Redesigning a minibinder against the ADP-ribose pyrophosphatase YjhB

The target was YjhB, a NUDIX family ADP-ribose pyrophosphatase from Bacillales.

Target sequence: MDVVFRVNQSVFNYRVAGVWIENGHVLLHKMVGDEHWSLPGGRVRMMEDSKTSLKREISEELGIQVNVNQLLWIVENFFEYNRENYHELGLYYKVTAENGASYFQEGDFNGTEGKQLIFRWVPLNQFEKITLYPLFLRKKLKNLPRSTQYIIAKQ

Starting minibinder: NKKKKYAKSIQLIVQKPSPENISFGLYFAIVLVGGNDTLSKKDLKLLAKKAKEGYKLKVGESISFSVKNFDIVLKRNDDEEIVGDVLKRKKQ

All structures and binding effects described here were computed, and none was measured.

Step 1. The starting design received p.Ile10Gln/p.Ile13Val/p.Gln15Ala/p.Lys16Asn. In the binder's first strand, Ile10 and Ile13 lay against target Tyr150 and Ile151; in the following loop, Gln15 and Lys16 met target Ala153 and Lys154. In the presence of these replacements, predicted binding appeared greatly diminished, and the starting design remained the incumbent. No reliable pose emerged, perhaps because trimmed side chains gave less support to the backbone hydrogen bonds joining binder positions 13 and 15 to the target.

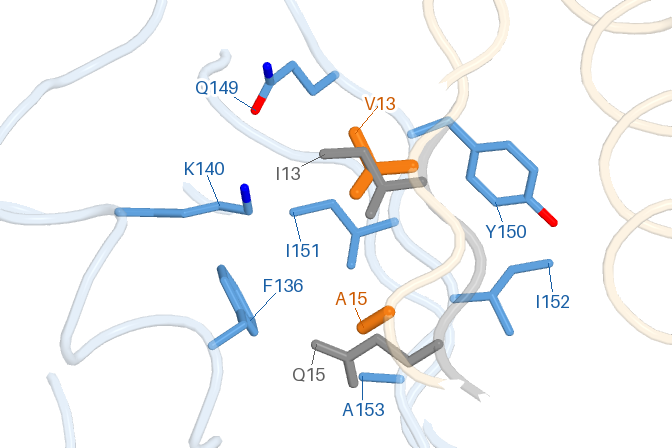
Binder replacements p.Ile13Val/p.Gln15Ala near target Tyr150, Ile151, Ile152 and Ala153, with old side chains gray, new ones orange and target residues blue. Only one of the repeated predictions is pictured each time, with dashes for its possible hydrogen bonds; the description keeps to bonds found in a majority of the models.

Step 2. The set p.Ile10Phe/p.Ile13Val/p.Gln15Leu/p.Lys16Asn changed the same binder residues, which lined the target from Tyr150 to Lys154. Binding was expected to decrease sharply relative to the incumbent. The variant could not be placed with confidence. More hydrophobic choices at positions 10 and 15 did not rescue the combination, casting suspicion on the shared Val13 and Asn16 without isolating either.

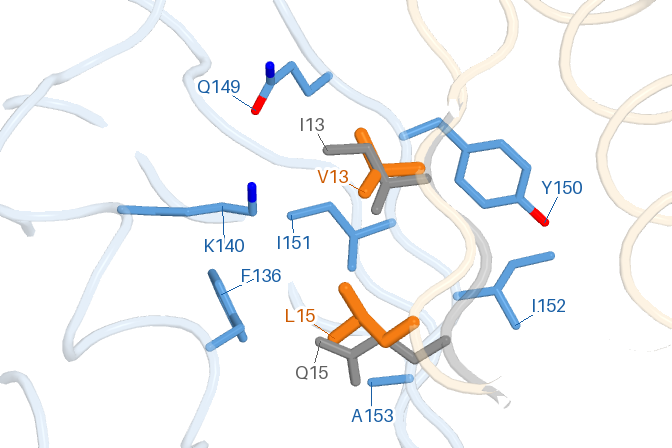
Binder p.Ile13Val/p.Gln15Leu beside target Ile151, Ile152 and Ala153.

Step 3. The lone replacement p.Val14Phe enlarged a binder strand residue that only grazed target Ile152. The predicted effect on binding was strongly unfavorable. No dependable complex was found, suggesting that a bulky ring did not fit midway along the pairing strand, or that valine's preference for strand geometry mattered.

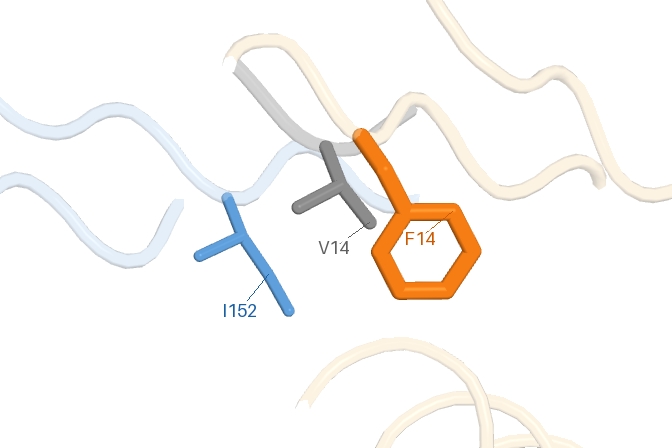
Binder p.Val14Phe next to target Ile152.

Step 4. In the binder's first helix, p.Phe24Tyr added a hydroxyl to a ring that lightly brushed target Glu76 and Tyr150. In silico, affinity improved over the incumbent, and the replacement was carried forward. Tyr24 hydrogen-bonded to target Glu76 and rested against both Glu76 and Ile152. The hydroxyl probably anchored the ring by giving the carboxylate a donor, which phenylalanine could not supply.

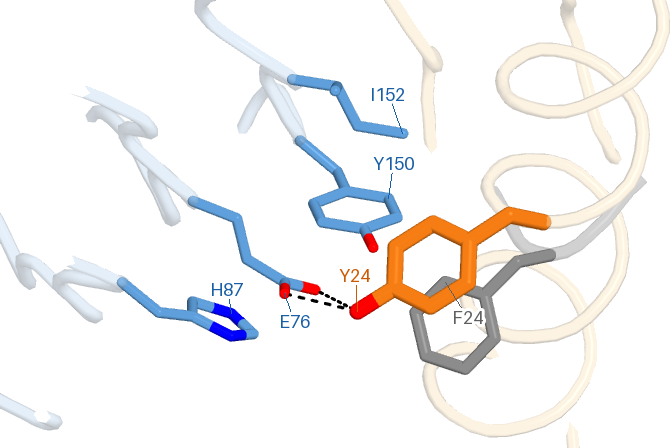
Binder p.Phe24Tyr among target Glu76, His87, Tyr150 and Ile152.

Step 5. Next came p.Leu12Lys/p.Gln15Lys/p.Phe28Val/p.Ala29Thr. The binder's strand residue Leu12 and helix residues Phe28 and Ala29 all contacted target Tyr150, while Leu12 also reached target Ile152 and Gln15 met Ala153. With these replacements, modelled affinity fell steeply. The binding geometry became uncertain, plausibly because adding a charge and removing a ring disrupted the hydrophobic cluster around target Tyr150.

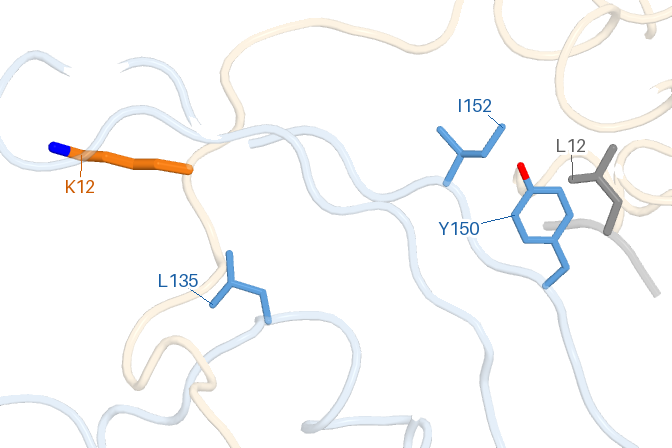
Binder p.Leu12Lys, laid onto the earlier design's pose, with target Leu135, Tyr150 and Ile152.

Step 6. The set p.Gln11His/p.Leu12Phe/p.Phe28Leu altered binder Gln11, a strand residue hydrogen-bonded to target Gln149, and swapped two side chains touching target Tyr150. It was predicted to reduce affinity severely. No trustworthy pose remained. The cluster may have needed a particular shape as well as hydrophobicity, although losing the glutamine could also have been responsible.

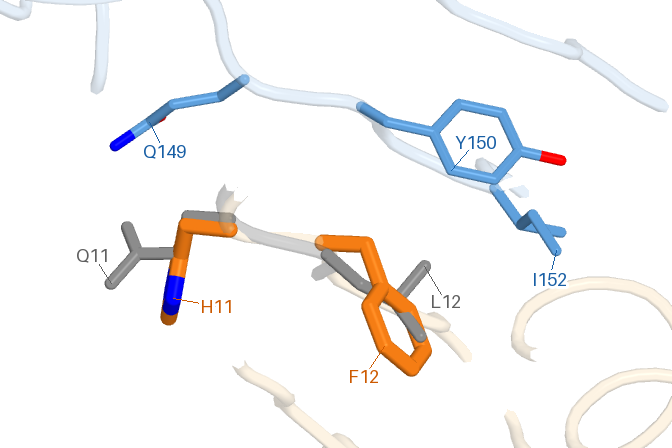
Binder p.Gln11His/p.Leu12Phe with target Gln149, Tyr150 and Ile152.

Step 7. In p.Ile10Val/p.Lys16Asp/p.Gly25Ala, the binder residues replaced were Ile10 on target Tyr150, Lys16 on target Lys154, and the helix residue Gly25, which skimmed target Tyr150 and Ile152. In their place, the new residues appeared to diminish predicted binding greatly. Their contacts could not be established. One possibility was that even a methyl group at position 25 crowded the helix against the target.

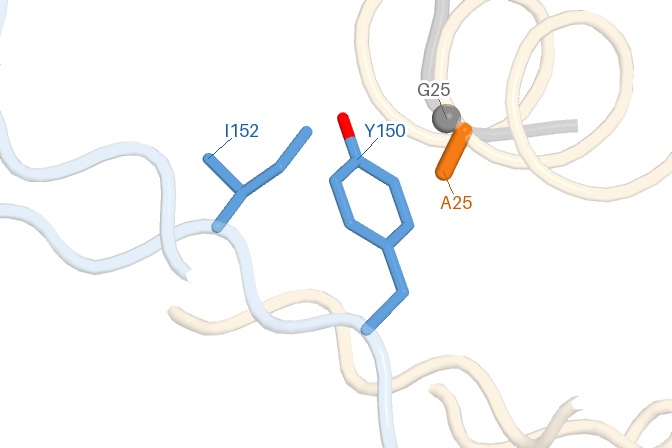
Binder p.Gly25Ala near target Tyr150 and Ile152.

Step 8. The replacements p.Ile10Lys/p.Ile13Val/p.Tyr24Phe/p.Lys41Glu involved two binder isoleucines covering target Gln149 to Ile151, the tyrosine bonded to target Glu76, and a second-helix lysine with no lasting target contact. Binding was expected to drop far below that of the incumbent. There was no convincing pose. Removing the Tyr24 hydroxyl probably contributed, given step 4, and the strand changes may have added to the loss.

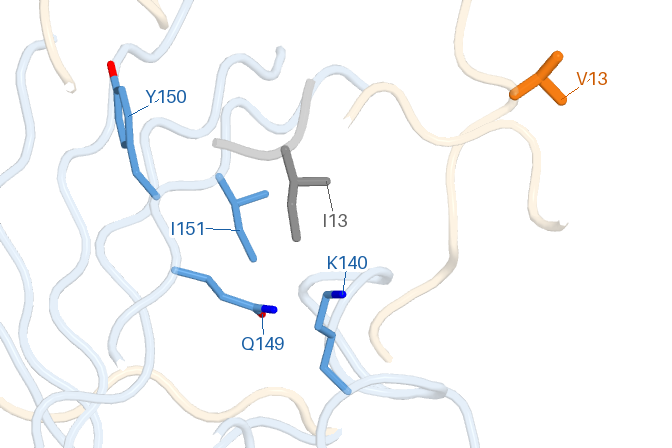
Binder p.Ile13Val, overlaid on the earlier design's pose, with target Gln149, Tyr150 and Ile151.

Step 9. The replacement p.Val14Phe was now made in the binder carrying Tyr24, where Val14 still made only glancing contact with target Ile152. The binding prediction was strongly unfavorable. Again the binder found no well-defined position, so the helix's added hydrogen bond apparently could not offset a phenylalanine here.

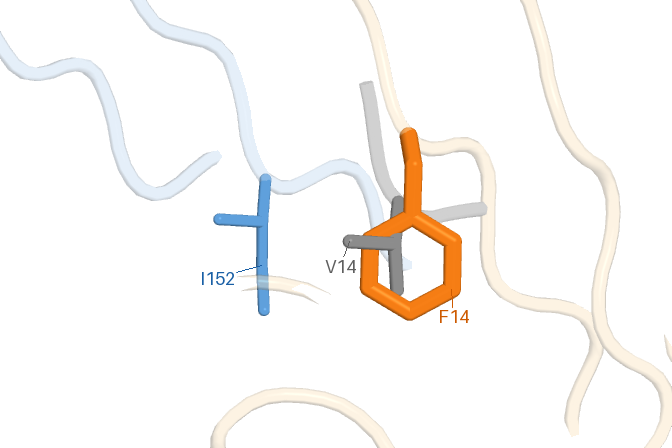
Binder p.Val14Phe alongside target Ile152.

Step 10. The set p.Ile10Leu/p.Gln15Ile/p.Ser23Phe/p.Tyr24Phe changed the binder side chains resting on target Tyr150 and Ala153, a helix serine without a steady partner, and the tyrosine at target Glu76. In silico, affinity declined relative to the incumbent. Leu10 additionally reached target Thr148, Ile15 reached target Ile151, and binder Glu81 gained a salt bridge to target Lys140, while Phe23 stayed unengaged. However, Phe24 lost target Glu76 and binder Leu32 left target Ile74. These losses along the helix seemed to outweigh the gains.

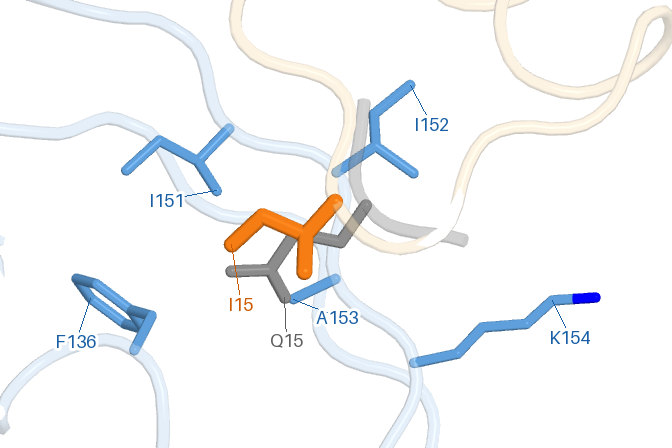
Binder p.Gln15Ile with target Phe136, Ile151 and Ala153.

Step 11. The next variant carried p.Gln15Met/p.Lys16Ala/p.Asn21Thr/p.Lys52Glu. Binder Gln15 and Lys16 had rested on target Ala153 and Lys154; Asn21 in the first helix grazed target Ile152 and Lys154, and Lys52 in the second had no stable target contact. With these replacements, predicted affinity rose, and all four entered the incumbent. Met15 kept the backbone bond to target Ile152 and nestled against Phe136, Ile151 and Ala153. Ala16 let go of the target, Thr21 and Glu52 added no contacts, and binder Val14 and Asp79 settled against target Ile152 and Lys139, respectively. Methionine's flexible reach into a hydrophobic patch was a plausible cause, though it was never tested alone.

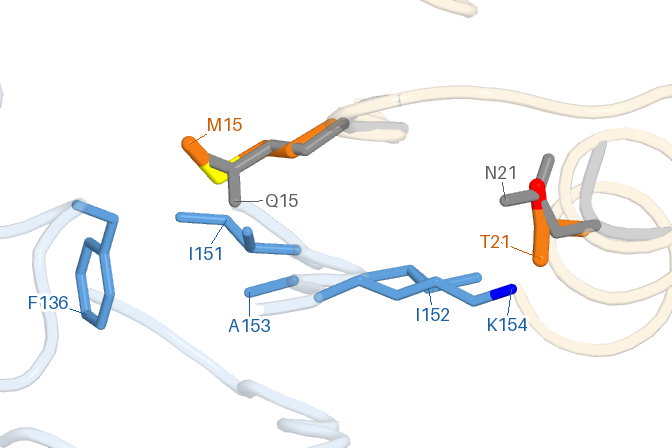
Binder p.Gln15Met/p.Asn21Thr with target Phe136, Ile151, Ala153 and Lys154.

Step 12. The set p.Ile13Met/p.Gly25Leu/p.Ala29Asp/p.Asp79Trp replaced binder Ile13, lying on target Gln149 and Ile151, two small helix residues skimming target Tyr150, and the loop residue Asp79, salt-bridged to target Lys139. It reduced computed affinity substantially. No reliable arrangement emerged. Added bulk and charge near target Tyr150, the altered strand and the removal of the salt bridge were all possible causes.

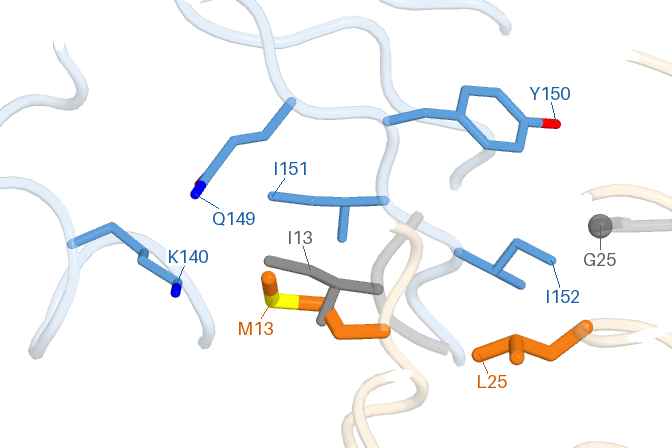
Binder p.Ile13Met/p.Gly25Leu facing target Gln149 through Ile152.

Step 13. In p.Ile10Leu/p.Leu12Tyr/p.Ile13Thr/p.Thr21Leu, three binder strand residues covering target Gln149 through Ile152 changed along with Thr21, at the fringe of target Ile152 and Lys154. In the presence of this set, modelled binding appeared much diminished. The pose was unresolved, and the new hydroxyls at positions 12 and 13 may have been poorly suited to largely nonpolar surroundings.

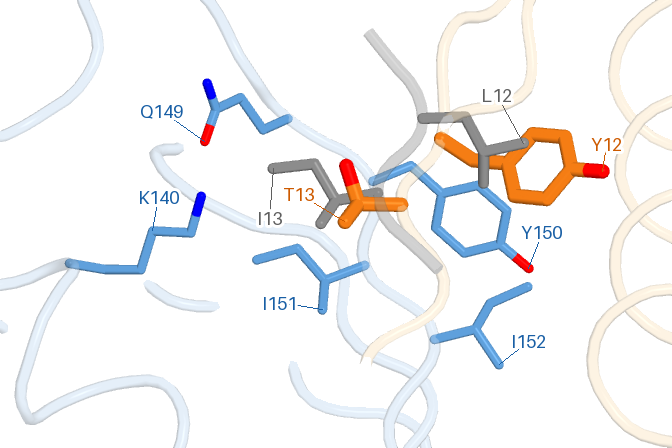
Binder p.Leu12Tyr/p.Ile13Thr beside target Tyr150, Ile151 and Ile152.

Step 14. The replacements p.Leu12Tyr/p.Thr21Glu/p.Leu32Pro affected binder Leu12 on target Tyr150 and Ile152, the lightly engaged Thr21, and Leu32 on target Ile74 and Tyr150. Binding was expected to decrease greatly relative to the incumbent. No contacts could be assigned confidently. Proline, lacking a backbone hydrogen-bond donor, may have distorted the first helix, and Tyr12 was again a suspect.

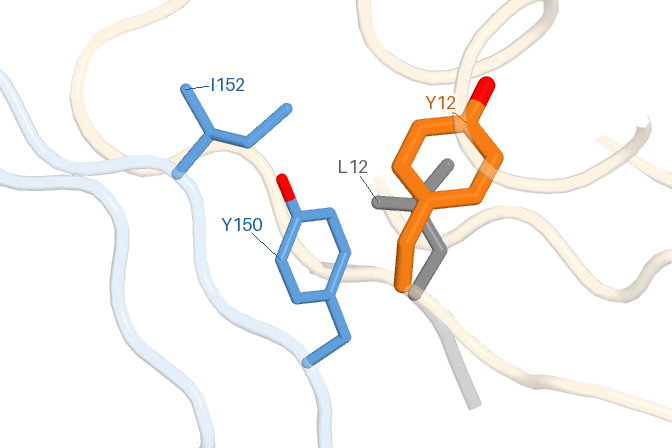
Binder p.Leu12Tyr near target Tyr150 and Ile152.

Step 15. The set p.Thr21Ser/p.Tyr27Phe/p.Val31Lys lay within the binder's first helix, where Thr21 brushed target Ile152 and Lys154 and the other two had no persistent target contact. Its predicted effect was favorable, and the variant became the incumbent. Ser21 only grazed target Ile152, and Phe27 and Lys31 remained unengaged. Binder Ala29 closed onto target Tyr150 while Leu12 lost its contact with target Ile152. The helix may have shifted subtly, but the contacts did not clearly explain the gain.

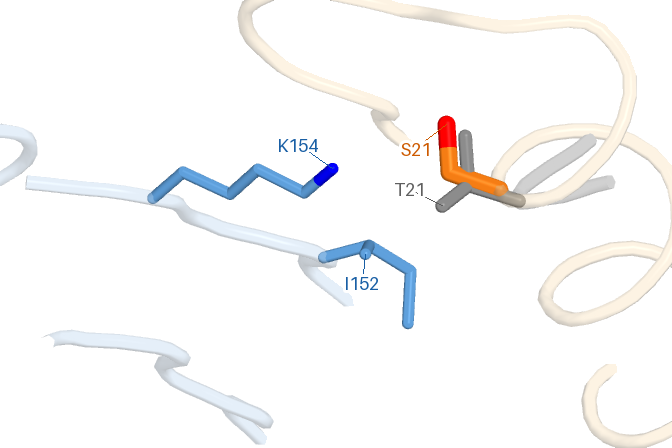
Binder p.Thr21Ser with target Ile152 and Lys154.

Step 16. Next, p.Ile13Val/p.Met15Leu/p.Tyr24Phe made conservative changes to binder residues whose partners included target Ile151, Phe136 and Glu76, respectively. In silico, affinity declined steeply relative to the incumbent. The backbone hydrogen bonds survived, but Val13 no longer reached target Ile151, Leu15 missed Phe136, and Phe24 touched Glu76 without a hydrogen bond. Binder Ala29 also slipped off target Tyr150. Strand pairing apparently needed side chains of suitable length and chemistry to support it.

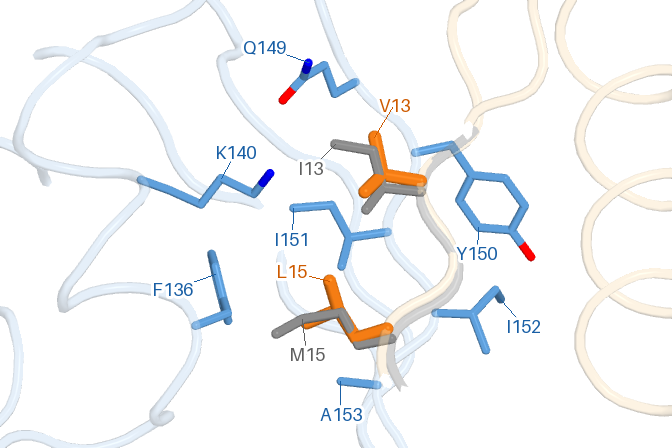
Binder p.Ile13Val/p.Met15Leu with target Phe136, Gln149, Ile151 and Ala153.

Step 17. The set p.Ile13Tyr/p.Met15Phe/p.Ala29Leu/p.Asp79Tyr enlarged two binder residues sharing target Ile151, along with Ala29 on target Tyr150 and Asp79 paired with target Lys139. With these replacements, predicted affinity fell sharply. The complex was poorly defined, perhaps because larger side chains overfilled the interface while the salt bridge was removed.

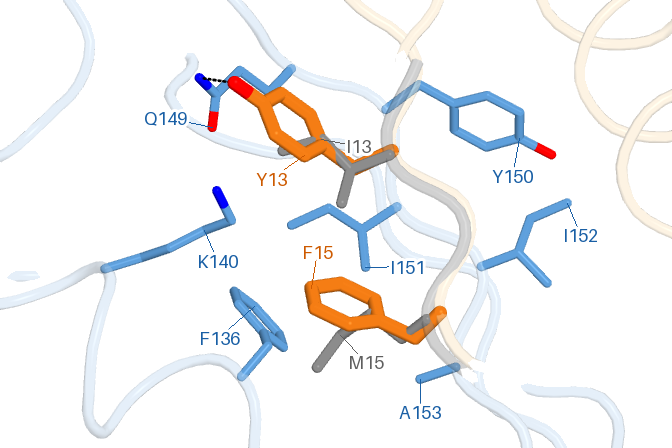
Binder p.Ile13Tyr/p.Met15Phe near target Phe136, Lys140 and Ile151.

Step 18. The replacements p.Ile10Gln/p.Ile13Asn/p.Ser21Val changed binder Ile10 on target Tyr150, Ile13 on target Gln149 and Ile151, and Ser21 at the edge of target Ile152. They were predicted to reduce affinity greatly, and the incumbent stayed. No credible pose was obtained. Polar amides probably made poor substitutes for the hydrophobic, strand-favoring isoleucines.

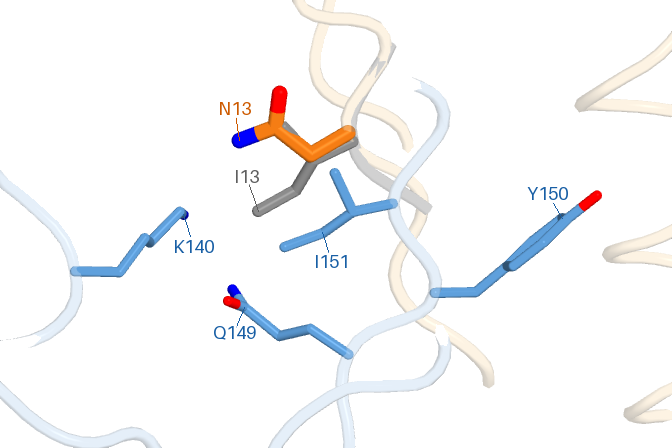
Binder p.Ile13Asn beside target Gln149, Tyr150 and Ile151.

The best design overall came from step 15 and was predicted to bind far better than the start. It carried p.Gln15Met/p.Lys16Ala/p.Asn21Ser/p.Phe24Tyr/p.Tyr27Phe/p.Val31Lys/p.Lys52Glu.

Final minibinder: NKKKKYAKSIQLIVMAPSPESISYGLFFAIKLVGGNDTLSKKDLKLLAKKAEEGYKLKVGESISFSVKNFDIVLKRNDDEEIVGDVLKRKKQ

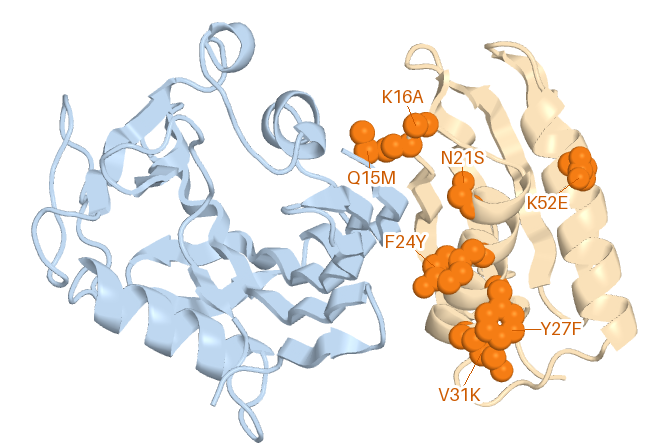
The whole final complex, with the target pale blue, the binder pale orange and side chains that differ from the start as orange spheres.

The predictions favored a binder that paired its backbone, at positions 11, 13 and 15, with target Tyr150 and Ile152, then covered that strand with closely fitted side chains. Binder Ile10, Leu12, Phe28, Ala29 and Leu32 formed a hydrophobic cluster around target Tyr150, while Ile13 covered target Ile151 and Val14 met Ile152. At position 15, the best design used a long, flexible methionine that reached target Phe136. The clearest single preference was tyrosine at position 24, hydrogen-bonded to target Glu76. Binder Gln11 bonded to target Gln149, and the acidic Asp79 and Glu81 paired with target Lys139 and Lys140.

The predictions disfavored phenylalanine at binder positions 14 and 24. They also went against every variant that replaced Ile10, Leu12 or Ile13, enlarged Gly25 or Ala29, shrank Phe28, removed the charge of Asp79 or put proline at position 32. Those replacements always came in groups, so their individual costs remained uncertain. Overall, the calculations favored keeping the strand and hydrophobic cluster intact while adding well-matched contacts at their edges.